# A minibinder against the ATP synthase epsilon chain

The starting design is a 92-residue helical minibinder modelled against the strands and loops of its target, the ATP synthase epsilon chain.

Target sequence: MASEFAVKIVTPEKVFYEGQTEMIIVRTTQGDRGILKNHRPLVAGLSDGTLKIKKEGKYKEAKVSGGFIQVEKEQAVVLTESAEWL

Starting design: NPAIDALVAEMRRIIRGLNISRFERRILFALMRFIARILRKRAERGTLTESLQDGLYAVFLKTADAIANKKNDEGDTDELLDAFGDDGDDDQ

Binder helix 2 lies across target P12, L79 and E81, and helix 3 across target V10, V77 and Q70. The following loop runs beside target V43, and helix 4 reaches target G45 and F68. All structures and effects on binding are a prediction model's guesses, presumably reasonable but never measured.

## F to Y at position 34, F to G at position 84

Binder F34 rests on target L79, T80 and E81, and binder F84 on target F68. The mutant ranks lower than the start and cannot be placed reliably. Losing a ring at 84 or adding a hydroxyl at 34 could be responsible.

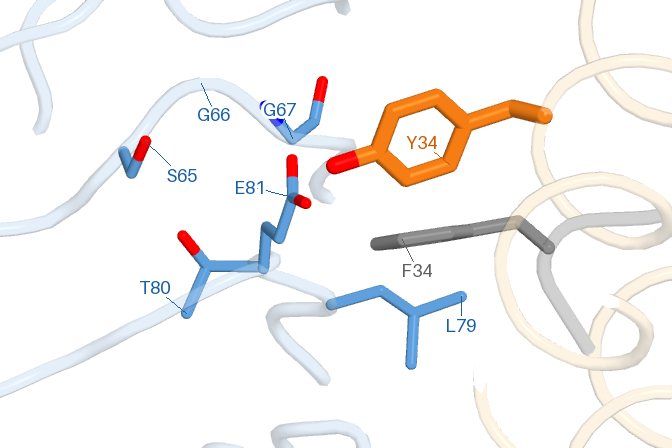
F to Y at position 34 near target L79, T80 and E81, with the old side chain gray, the new orange and target residues blue. In every panel, a dashed line is a polar contact in that particular model; some don't hold up in repeat predictions, and the text doesn't count them.

## T to W at position 63

Binder T63 touches target V43 and F68. Predicted affinity is about unchanged, so the start stays. Tryptophan adds target A44 and Q70, but binder D73 loses target R33 and binder L80 loses target F68, perhaps cancelling the benefit.

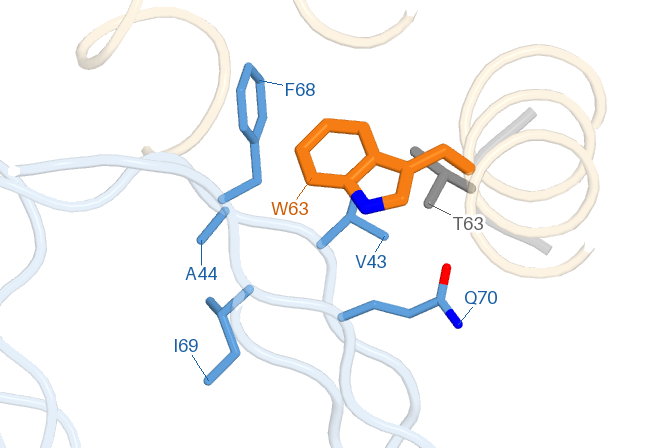
T to W at position 63 beside target V43, A44, F68 and Q70.

## L to V at position 52, V to Y at 59, N to E at 72, F to Y at 84

Binder L52 meets target V10, and binder V59 meets target Q70 and V77. Binder N72 and F84 contact target V43 and F68, respectively. The result is a predicted loss, with an uncertain pose. Tyrosine may crowd position 59, though no change is isolated.

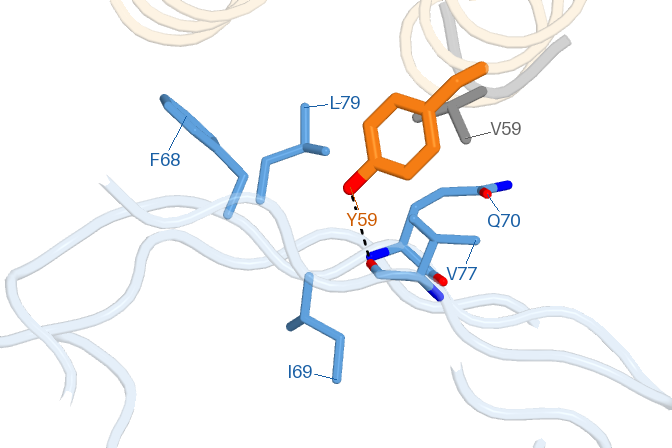
V to Y at position 59 near target Q70 and V77.

## F to Q at position 34, I to L at 38, R to Q at 42, D to Y at 73

Binder F34, I38 and R42 cover target P12 to K14 and L79 to E81, while binder D73 pairs with target R33 and R40. Predicted affinity decreases. No dependable pose emerges, possibly because glutamine at 34 covers target L79 poorly.

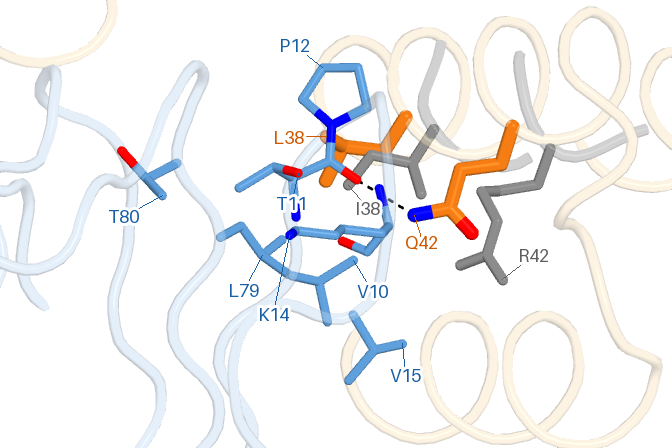
R to Q at position 42 and I to L at 38, near target P12, K14 and L79.

## N to M at position 72, D to V at position 73

Binder N72 hydrogen-bonds to the backbone of target V43, and binder D73 forms salt bridges with target R33 and R40. This mutant ranks higher and becomes the best design so far.

Methionine lies against target R40 and P41 while its backbone bonds to target V43, which the valine also touches. Binder E74 takes over target R33 and L42 from binder D76. The loop may simply sit better, and neither change can be credited alone.

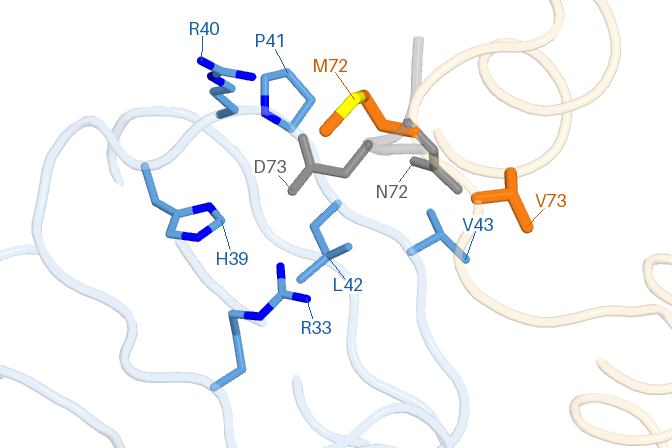
N to M at position 72 and D to V at 73, beside target R40, P41 and V43.

## F to T at position 34, R to W at 37, R to Q at 42, T to F at 63

Binder F34 covers target L79 to E81, and binder R37 pairs with that glutamate. Binder R42 contacts target E13 and K14, and binder T63 target V43 and F68. The predicted loss is large, and placement is unreliable. Removing both packing and charge from helix 2 plausibly contributes.

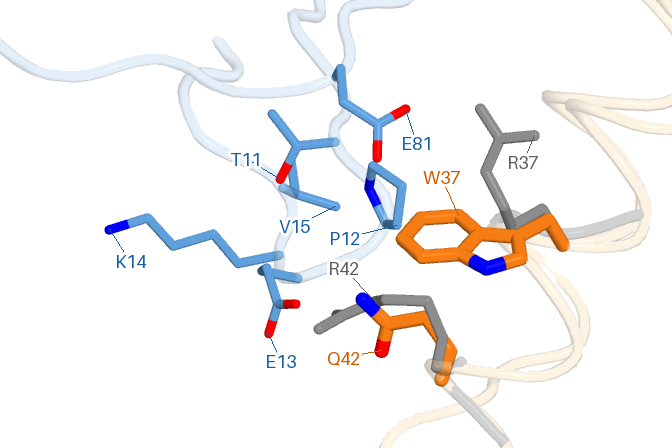
R to Q at position 42 and R to W at 37, overlaid on the earlier pose near target E13, K14 and E81.

## R to N at position 37, F to I at position 84

Binder R37 pairs with target E81, and binder F84 leans on target F68. The mutant ranks lower. Asparagine only grazes target P12 and E81, while isoleucine meets target G67 and F68. The likely cost is the missing salt bridge, the missing ring, or both.

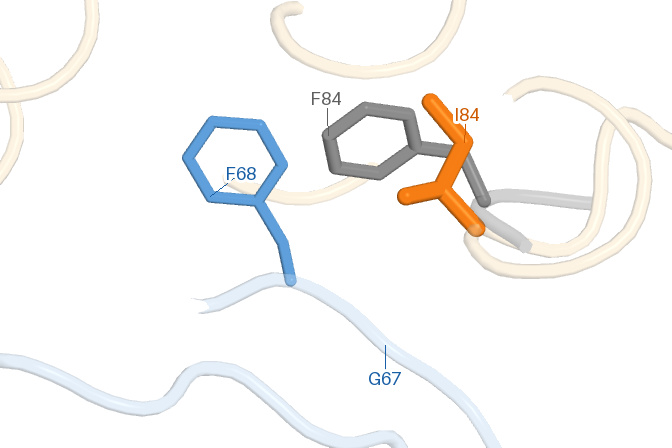
F to I at position 84 beside target G67 and F68.

## I to F at position 38, R to H at 45, L to D at 52, T to M at 63

Binder I38 sits among target V10, T11, P12 and L79, and binder R45 pairs with target E13. Binder L52 touches target V10 and V15, and binder T63 target V43 and F68. Predicted affinity decreases sharply.

Phenylalanine keeps the same neighbours, histidine loses the salt bridge, aspartate makes no lasting contact, and methionine retains only target V43. Putting a charge near two valines may be especially costly.

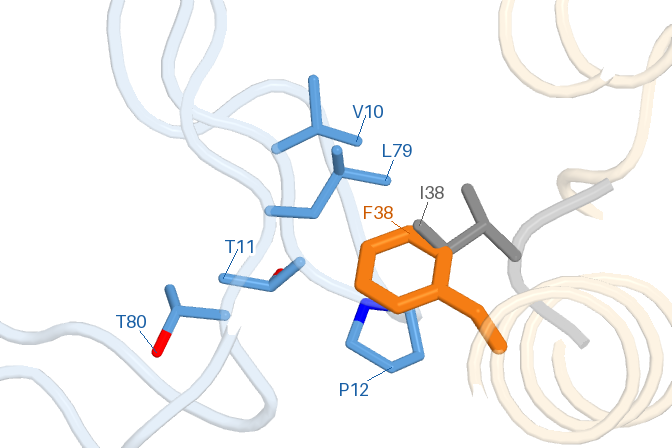
I to F at position 38 among target V10, P12 and L79.

## K to W at position 41, R to Y at 42, L to K at 56, K to Y at 62

Binder K41 and R42 engage target P12 to K14, binder L56 touches target L79, and binder K62 reaches target Q70 and E72. The mutant ranks far lower, without a trustworthy pose. Burying lysine against a leucine is one possible cause.

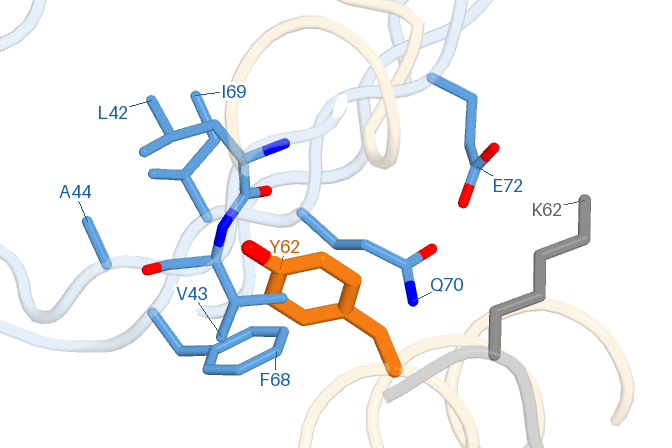
K to Y at position 62, overlaid on the earlier pose near target Q70 and E72.

## I to F at position 35, L to I at position 52

Binder I35 brushes target L79, and binder L52 rests on target V10 and V15. A large predicted loss follows, and the pose is unresolved. Both changes remain hydrophobic, suggesting that shape matters, but the contacts offer no explanation.

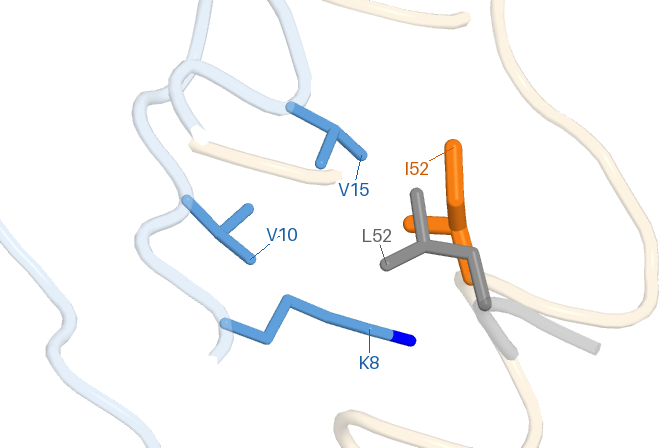
L to I at position 52 near target K8, V10 and V15.

## V to D at position 59

Binder V59 nestles against target F68, Q70 and V77. This single change ranks far lower. Aspartate keeps target V77 and pairs with target K8, while binder L52 loses both target valines. The salt bridge probably cannot repay the cost of stripping water from a carboxylate.

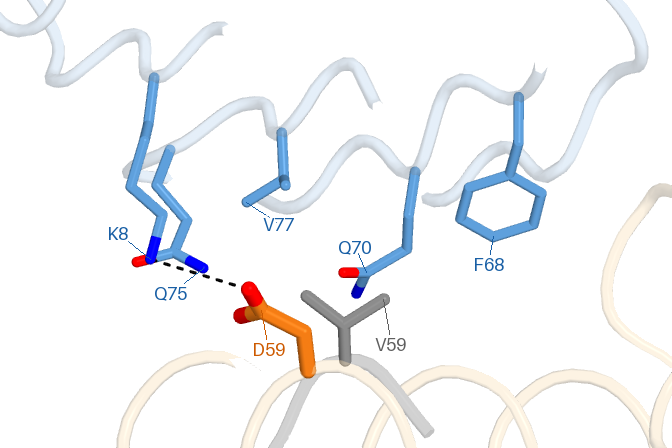
V to D at position 59 among target K8, F68, Q70 and V77.

## I to V at position 38

Binder I38 contacts target V10, T11, P12 and L79. Shortening it brings a predicted loss. Valine reaches only target P12, so isoleucine's extra carbon apparently helps fill the site.

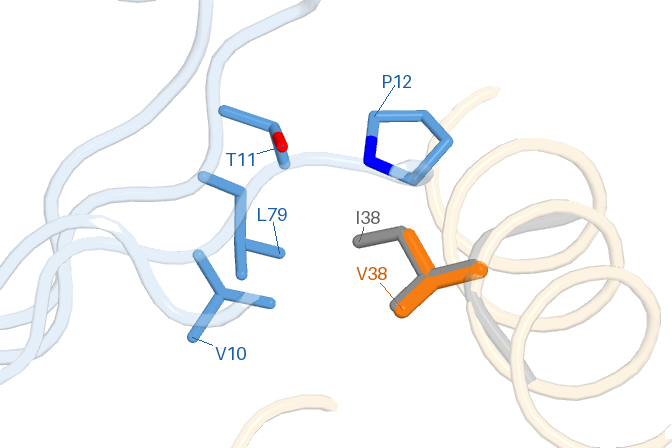
I to V at position 38 near target V10, T11, P12 and L79.

## N to D at position 1, F to L at 34, M to D at 72, L to E at 80

Binder N1 has no stable contact, and binder F34 covers target L79 to E81. Binder M72 engages target R40, P41 and V43, and binder L80 touches target A44. Predicted affinity decreases.

Leucine preserves the contacts at 34, but aspartate at 72 loses the backbone bond and glutamate shifts to target T29. Those two acidic residues seem the likelier cause.

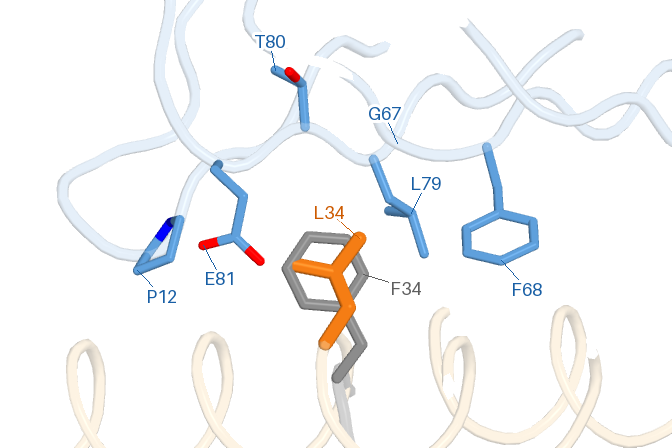
F to L at position 34 beside target L79, T80 and E81.

## I to R at position 38, K to R at position 62

Binder I38 fills the space between target V10, P12 and L79, while binder K62 lies along target Q70 and E72. The mutant ranks far lower and finds no convincing placement. A long, charged side chain probably suits the nonpolar site at 38 poorly.

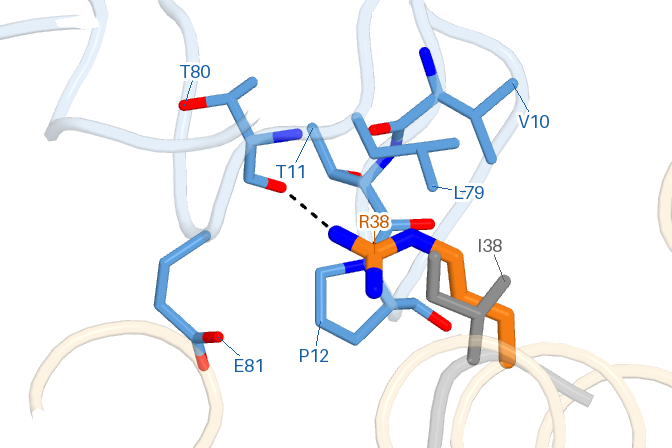
I to R at position 38 near target V10, P12 and L79.

## D to F at position 76

In the best design so far, binder D76 has no consistent target partner. The change brings a predicted gain and is carried forward.

The ring settles on target V43, A44, G45 and F68. Binder E74 and G75 add backbone hydrogen bonds to target G45 and T29, respectively, although binder L52 loses its contacts. Covering this nonpolar patch likely anchors the loop.

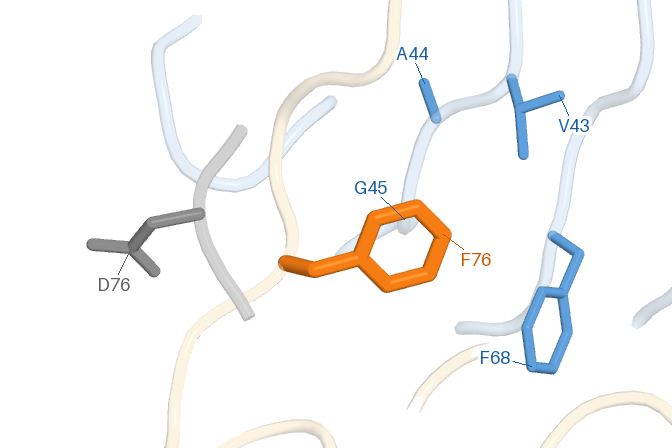
D to F at position 76 near target V43, A44, G45 and F68, with the earlier binder overlaid on the mutant's pose.

## F to L at position 34, R to H at 42, G to L at 55, M to N at 72

Binder F34 covers target F68 and L79 to E81, binder R42 skims target T11 to V15, and binder G55 lacks a steady contact. Binder M72 meets target R40, L42 and V43. Predicted affinity increases, and all four changes are kept.

Binder L55 now reaches target K8 and V77, and histidine bonds to the backbone of target T11. Position 34 keeps its partners and position 72 its backbone bond. The added packing and hydrogen bond may explain the result, but their shares cannot be separated.

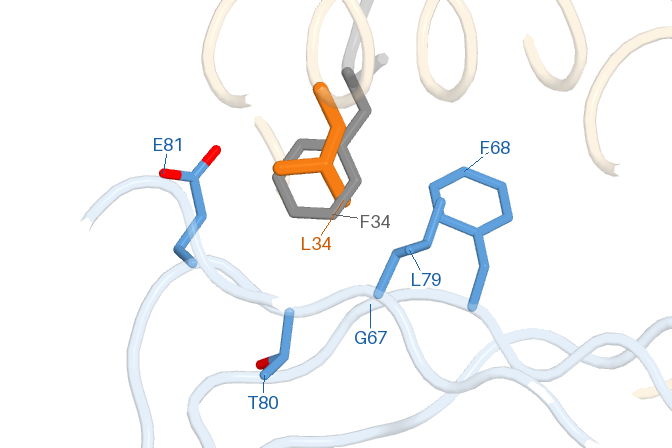
F to L at position 34 beside target F68, L79, T80 and E81.

## I to W at position 38, K to N at 62, F to R at 76, T to S at 77

Binder I38 touches target V10 to P12 and L79, and binder K62 pairs with target E72. Binder F76 covers the patch around target A44, and binder T77 meets target T29. The predicted loss is large.

Arginine leaves the patch, serine loses contact, and asparagine trades the salt bridge for a hydrogen bond to target Q70. Tryptophan spreads to target T80 and E81, perhaps displacing binder L34, which loses most of its partners.

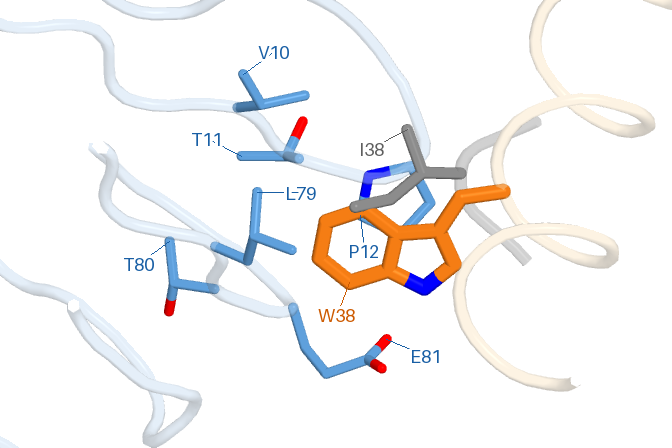
I to W at position 38 among target P12, L79, T80 and E81.

## The final design and what the target wants

The best design overall ranks far higher than the start and has a confidently predicted interface. It carries L34, H42, L55, V73 and F76, with position 72 back to asparagine.

Final design: NPAIDALVAEMRRIIRGLNISRFERRILFALMRLIARILRKHAERGTLTESLQDLLYAVFLKTADAIANKKNVEGFTDELLDAFGDDGDDDQ

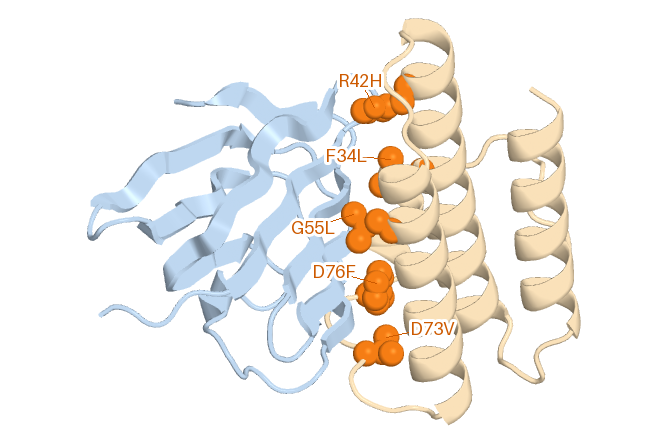
The final complex, with the target pale blue, the binder pale orange and side chains that differ from the start as orange spheres.

The predictions favor well-fitted hydrophobic side chains over target V10, P12, V77 and L79. On the binder, that means isoleucine at 38 and valine at 59, supported by leucine or phenylalanine at 34, isoleucine at 35 and leucines at 52, 55 and 56. Around target V43 and F68, they favor phenylalanine at binder 76, probably also at 84, and a loop that bonds to the target's backbone through binder 72 and 74.

Polar contacts complete the modelled interface: binder R37, K62 and E74 pair with target E81, E72 and R33, respectively, and binder H42 bonds to target T11. Evidence is firmest at binder 38, 59 and 76, where single changes shift the ranking. The predictions argue against shortening position 38, probably against enlarging it, and against placing charge on the nonpolar patches, even where a salt bridge can form.